The target is the ribosomal processing cysteine protease Prp from Leptonema illini.

Target sequence: MIEISLRSDSEGRLTELQATGHAGLAVKGNDILCAAVSALLENLAAGLSEVVKAAEVRRDGDELRILIRPEAATELLCGTTLLTLKRLQSQHPDRIRITIQPELS

Starting nanobody, numbered sequentially along the chain: DVQLVESGGGVVQPGGSLRLSCVASGYISVNSVLGWYRQAPGKEREKVAHINSFGGTGYADSAKGRFTISRDESKNTVYLQMNSLRPEDTAAYYCRALDLVAERSYWGQGTLVTVSS

In silico complex, binder last:
């Protein structure tokens, strides 16, 4: 099960993405879906942290966490990635779960 | 461009319920936040609720626990379920689409909600 957890600010902008089960479970070449999700998430992490320079990326075992300082460019990158992830989730609803965390007070 | 049309407003007694609808025409990008705002006579327009394209919601303090925002992507429609209505909820209610990348808003024409005995 690939788990993706999202958090937004009071304006509806994405501030955090956390993912598990997308990288640590794949043996080389054995799980095409995990490989696809891992590539999308790595592209997003690199784009946000290294190109836009508006995010901090944390890794701990199978967990990826991206803390985002939201701006128009981060929303653009997140939008394209999450659109694709939602399409994969609709094709594999038993493999991918996308969860919305409550807004922090 | 996006056009927004609100409906569902009316007159209701205190404690009653109404469901507002906002139908969008045109393209709403994945980077858009949809929302409901209201403006009472002599007051500034204020946010009531929002929903982003990923399902994340937020509410003004005055709406929490009483109002629920939702969307139906297949119908390009956003809803505001308003329960436990009070006279102070009397206002014109407006639908908004905010494109977070272009930083541009589209507004509906508004629908009137009157809460009175």
């Amino acid at each position: 099960m690939i788990e993706i957890s999202l958090r937004s600010d009071s304006e509806g902008r994405l501030t955090e993405l956390q993912a598990t089960g997308h990288a640590g479970l794949a043996v080389k070449g054995n799980d095409i879906l995990c490989a696809a999700v891992s590539a999308l998430l790595e592209n997003l992490a690199a784009g946000l942290s290294e190109v836009v320079k508006a995010a901090e990326v944390r890794r701990d075992g199978d967990e990826l966490r991206i803390l985002i300082r939201p701006e128009a460019a981060t929303e653009l990158l997140c939008g394209t990635t999450l659109l694709t992830l939602k399409r994969l989730q609709s094709q594999h609803p038993d493999r991918i779960r996308i969860t919305i965390q409550p807004e922090l007070s | 461009d996006v056009q927004l049309v609100e409906s569902g407003g009316g007159v209701v007694q205190p404690g009653g319920s109404l469901r507002l609808s906002c139908v969008a025409s045109g393209y709403i990008s994945v980077n858009s936040v949809l929302g409901w705002y209201r403006q009472a006579p002599g007051k500034e327009r204020e946010k009531v609720a929002h929903i982003n394209s990923f399902g994340g919601t937020g509410y003004a303090d005055s709406a929490k626990g009483r109002f629920t925002i939702s969307r139906d992507e297949s119908k390009n429609t956003v809803y505001l379920q308003m329960n436990s209505l009070r006279p102070e909820d009397t206002a014109a209610y407006y639908c908004r689409a905010l494109d977070l990348v272009a930083e541009r808003s589209y507004w509906g024409q508004g629908t009137l909600v009157t809460v009175s005995s």

All structures and effects on binding described here come from computer prediction, not from laboratory measurement.

We begin with N52Y in the nanobody's CDR2, a mutation computed to be highly unfavorable. Asn52 hydrogen-bonds to the target's Ser8 and to the backbone of its Gly12. With tyrosine, the model finds no reliable binding pose. A short amide probably fits against this edge of the target where a large ring cannot.

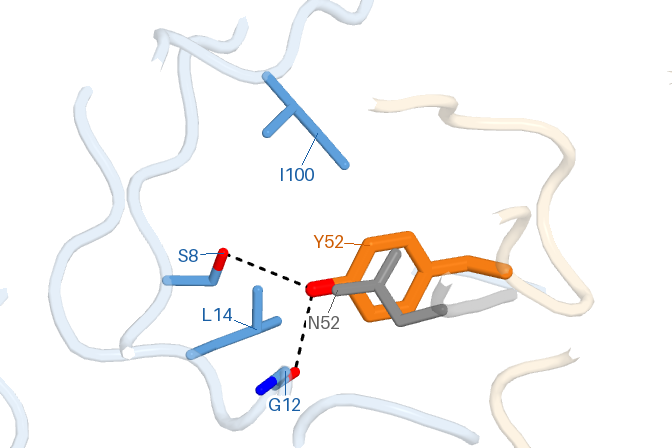
N52Y beside target Ser8 and Gly12, with the old side chain in gray, the new one in orange and target residues in blue. In every panel, a dashed line is a polar contact in that particular model; a bond that most other predictions lack is treated as absent in the text.

Round two tries G56A, also in CDR2, and this design is expected to be a stronger binder. Gly56 only grazes the target's Ile100, while alanine lightly touches both Ile100 and Ser8. The methyl group may fill a small gap or steady the loop. Ala56 joins the parent sequence, the best design so far, on which each round builds.

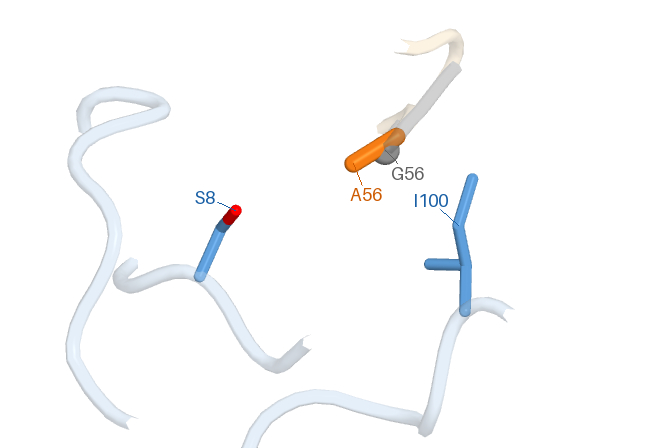
G56A with target Ser8 and Ile100.

Next come S53G and F54H in CDR2, together computed to be about neutral. Gly53 keeps serine's hydrogen bond to target Lys86, which uses the binder's backbone. Phe54 rests on a hydrophobic patch formed by the target's Leu6, Leu14, Leu82 and Ile100. Histidine keeps only Leu6 and Leu82 but adds a hydrogen bond to Lys86, and binder Asn52 gains packing against Gly12. Gains and losses may cancel, and the parent sequence stays.

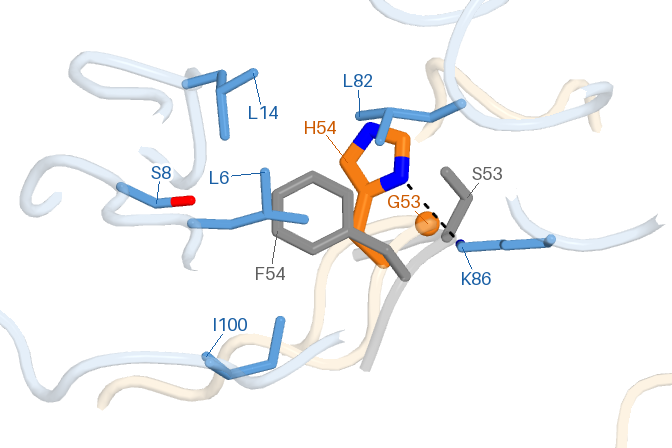
F54H and S53G with target Leu6, Leu14, Leu82, Lys86 and Ile100.

With G55I, the nanobody is expected to be a much weaker binder. Gly55 brushes target Ile100, whereas isoleucine makes no lasting contact. That small loss hardly explains the result. Perhaps this part of CDR2 needs a backbone shape that glycine adopts easily and a branched residue resists.

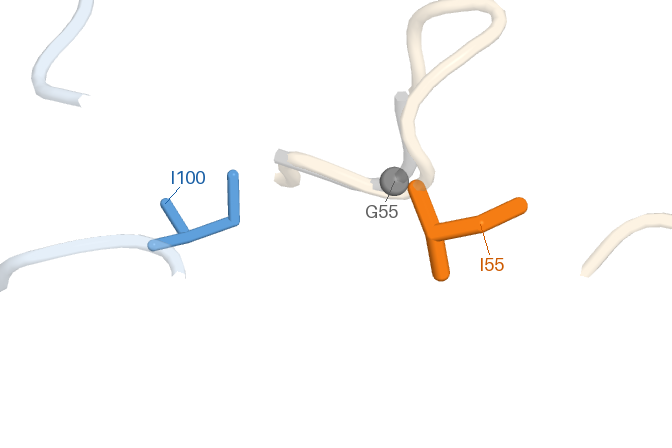
G55I near target Ile100.

Round five pairs F54L with L100W in CDR3, and the combination is computed to be strongly unfavorable. Leu54 still reaches target Leu6 and Leu82, but lets go of Leu14 and Ile100. The binder's Leu100 lies against target Arg13 and Glu75. Tryptophan keeps Arg13 and gives up Glu75, instead packing against Glu11 and hydrogen-bonding to its backbone. Either mutation could be responsible.

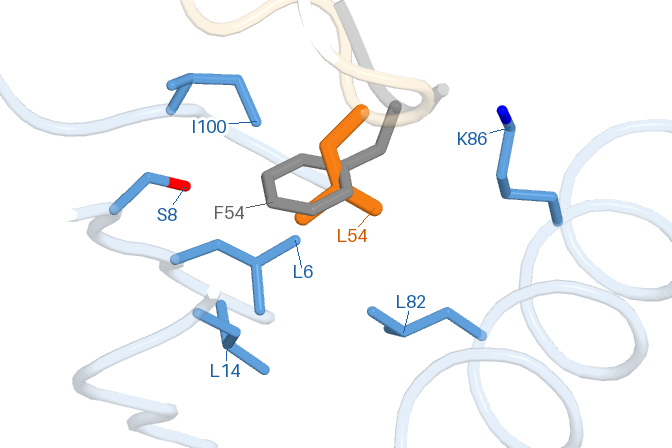
F54L with target Leu6, Leu14, Leu82 and Ile100.

S53E with L100F is expected to give a far weaker binder. Glutamate might seem a natural partner for target Lys86, yet it hardly meets the lysine, and the backbone hydrogen bond from position 53 disappears. The binder's Phe100 keeps Arg13 and Glu75 and adds the target's Glu11 and Gly12. Touching more of the target does not by itself improve a design.

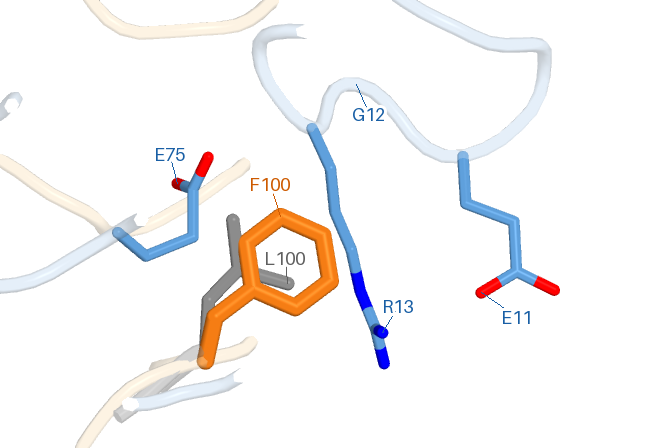
L100F with target Glu11, Gly12, Arg13 and Glu75.

Round seven combines H50N and S53Q in CDR2 with V101Y in CDR3, and is computed to be unfavorable. Asn50 replaces histidine's packing on target Ser10 with a hydrogen bond to its backbone. Gln53 loses the bond to Lys86. Val101 sits against Glu75 and Leu76 on a target helix, and tyrosine retains only Leu76. Elsewhere, binder Asn52 and Ala56 gain packing on Gly12 and Leu104, respectively, and Thr57 forms a backbone hydrogen bond with target Pro102. These additions apparently fail to cover the losses.

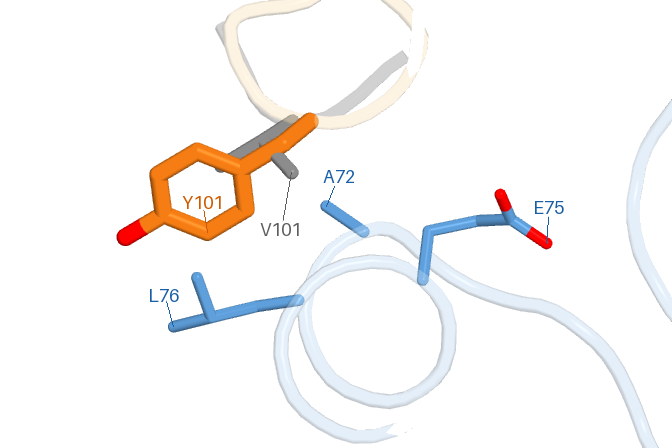
V101Y with target Ala72, Glu75 and Leu76.

The design carrying S53G and A56G is expected to be a weaker binder than the parent sequence. Gly53 again preserves the backbone bond to target Lys86, while Gly56 loses alanine's light contact with Ser8. Since this undoes the gain of round two, position 56 is the likelier cause.

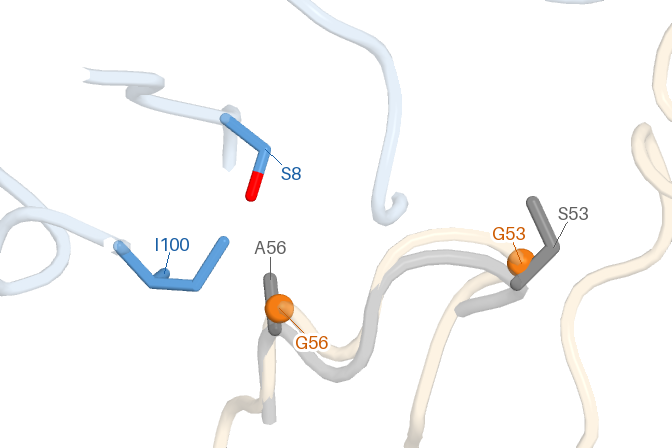
S53G and A56G with target Ser8 and Ile100.

In round nine, H50L and F54D are computed to be very unfavorable, and no dependable pose emerges. Leucine replaces the histidine that lay against target Ser10, and aspartate puts a charge where phenylalanine covered the hydrophobic patch. Burying that charge would probably be costly, though the two mutations are not tested separately.

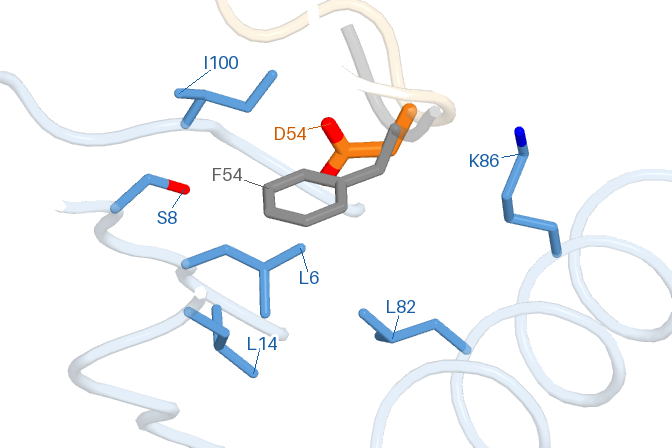
F54D laid onto the parent's pose, with target Leu6, Leu14, Leu82 and Ile100.

Taking F54L, G55I and V101N together, we get what is expected to be a much weaker binder. The model cannot place it with confidence. G55I was already damaging alone. In addition, leucine removes the ring from the patch, and asparagine puts a polar group where valine met target Leu76.

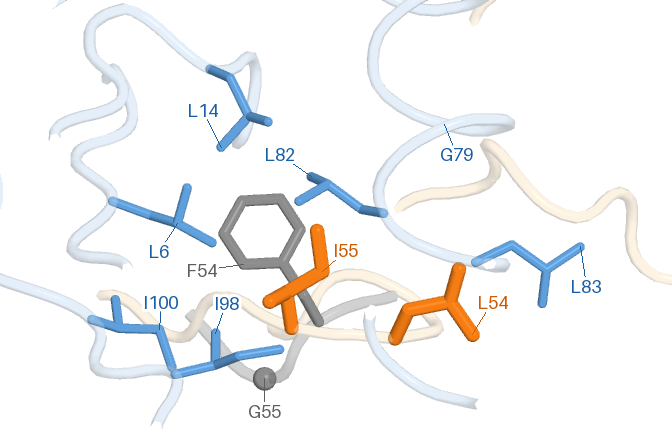
F54L and G55I with target Leu6, Leu14, Leu82 and Ile100.

Round eleven brings F54Y and L100T, a pair computed to be favorable. Tyr54 keeps an aromatic ring on target Leu6, Leu82 and Ile100, though it loses Leu14 here. The binder's Thr100 packs against Arg13 and Glu75 as leucine did, and adds a hydrogen bond to Glu75. A small hydroxyl-bearing residue plausibly suits these charged neighbors, but we cannot divide the credit. Both mutations enter the parent sequence.

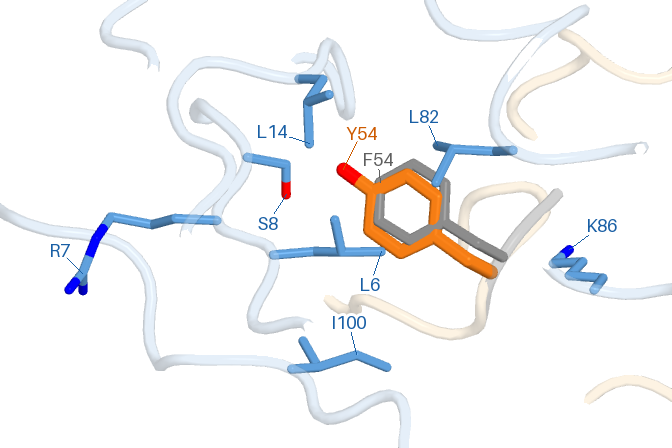
F54Y with target Leu6, Leu14, Leu82 and Ile100.

Moving to CDR1, V30I with V33R is computed to be markedly unfavorable. Val30 only skims target Leu83, while isoleucine packs against it and Gly79. Arg33 abandons valine's contact with target Gly12 to pack against Glu11 and hydrogen-bond to its backbone. Binder His50 shifts from Ser10 to Glu11, Tyr54 loses target Ile100, and Thr100 loses its bond to Glu75. The long arginine may be pushing the interface out of position.

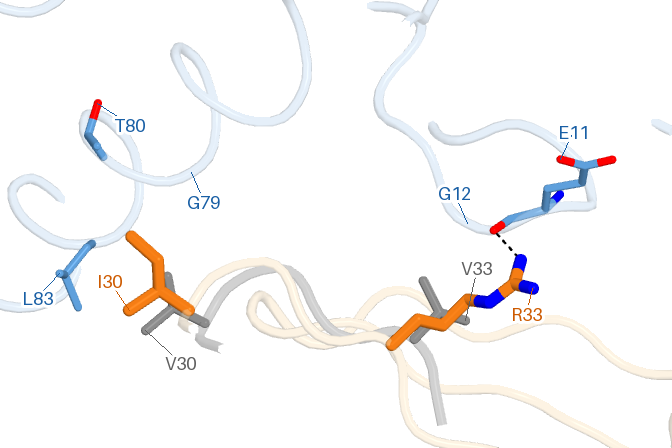
V33R and V30I with target Glu11, Gly12, Gly79 and Leu83.

Round thirteen makes V33K, N52I and T100H, and the result is expected to be a far weaker binder, with no trustworthy pose. In the parent sequence, Val33 and Asn52 both sit against target Gly12, Asn52 bonds to its backbone, and Thr100 bonds to Glu75. Isoleucine's side chain cannot hydrogen-bond, and lysine and histidine may crowd the target's loop, but no single cause is isolated.

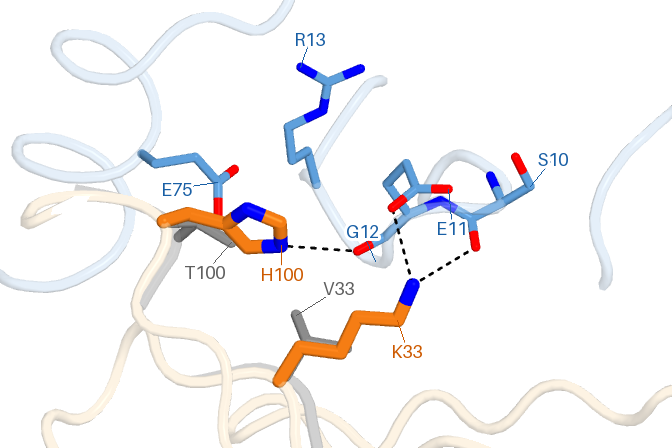
T100H and V33K with target Gly12, Arg13 and Glu75.

Now we combine V30I, S53G and the CDR3 mutation L98R, and the nanobody is expected to be a stronger binder. Ile30 packs against target Gly79 and Lys86, where valine only skimmed Leu83. Leu98 had no stable contact, but arginine lies against target Glu11 and hydrogen-bonds to its backbone, bringing positive charge near an acidic residue. These gains seem to outweigh two losses: Gly53 now only brushes Lys86, and binder Glu103 leaves Ala72. All three mutations are carried forward. The reappearance of V30I also casts suspicion on Arg33 in round twelve.

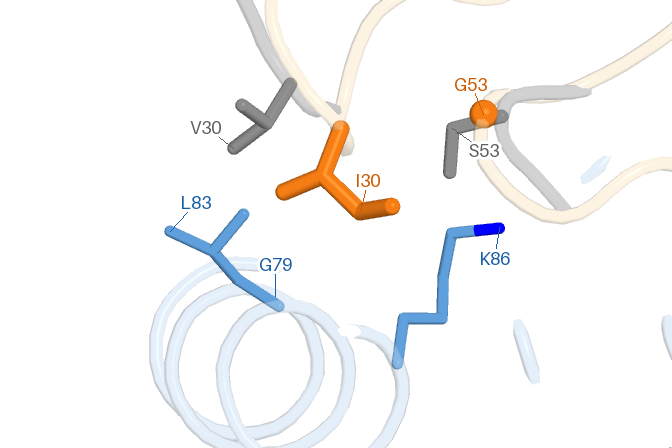
V30I and S53G with target Gly79, Leu83 and Lys86.

The trio I30T, A56R and T100I is computed to be highly unfavorable and yields no convincing pose. Threonine shortens the side chain resting on target Gly79 and Lys86, and arginine adds bulk beside Ser8 and Ile100. Isoleucine removes the hydroxyl that bonded to Glu75. Any of these might contribute.

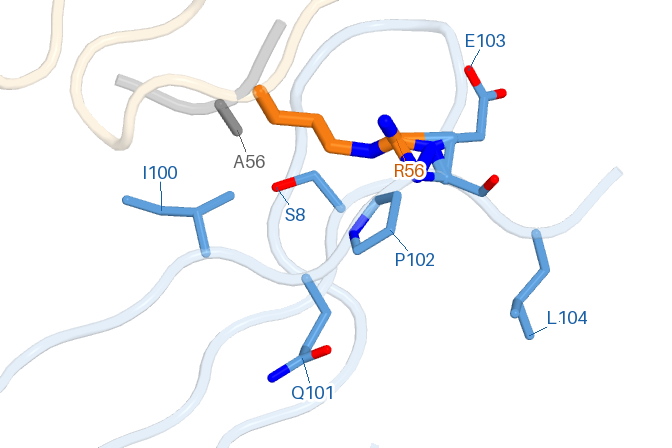
A56R with target Ser8, Ile100, Pro102 and Leu104.

On its own, I30T is expected to give a weaker binder. Thr30 holds no steady contact with the target, so the packing on Gly79 and Lys86 is gone. Binder Tyr54 also slips off Leu14 and Ile100, although Glu103 regains Ala72. A larger nonpolar side chain appears to suit this helix face better. The milder setback suggests that A56R, T100I or both added to the damage in the previous round.

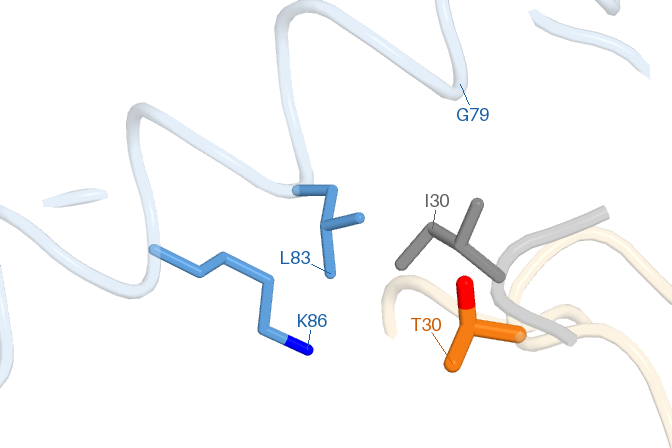
I30T with target Gly79, Leu83 and Lys86.

The best design overall comes from round fourteen and carries V30I, S53G, F54Y, G56A, L98R and L100T. Its interface is predicted with confidence, and it is expected to be a much stronger binder than the starting nanobody.

Final sequence: DVQLVESGGGVVQPGGSLRLSCVASGYISINSVLGWYRQAPGKEREKVAHINGYGATGYADSAKGRFTISRDESKNTVYLQMNSLRPEDTAAYYCRARDTVAERSYWGQGTLVTVSS

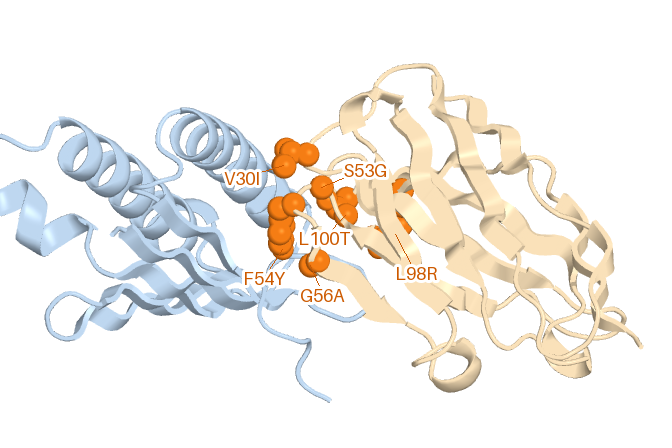
The final complex, with the target in pale blue, the binder in pale orange and side chains that differ from the start as orange spheres.

So what does this target want? The predictions favor an aromatic ring at binder position 54, covering the target's Leu6, Leu14, Leu82 and Ile100. Along the target helix, they favor nonpolar packing from Ile30 on Gly79 and Lys86, and from Val101 on Glu75 and Leu76. Binder Thr100 hydrogen-bonds to Glu75, and Asn31 to its backbone.

The target's loop from Ser10 to Gly12 offers backbone hydrogen bonds, taken up by binder Lys47, Arg98 and Asn52, with His50 and Val33 packed alongside. In CDR2, the predictions favor small residues around the ring: serine or glycine at 53, glycine at 55 and alanine at 56.

The clearest things to avoid in the binder are tyrosine at 52, isoleucine at 55 and threonine at 30, each computed to be unfavorable alone. Long basic residues at 33, longer side chains at 53, leucine or aspartate at 54 and rings at 100 also fare poorly, but only in combinations, so those warnings are less certain.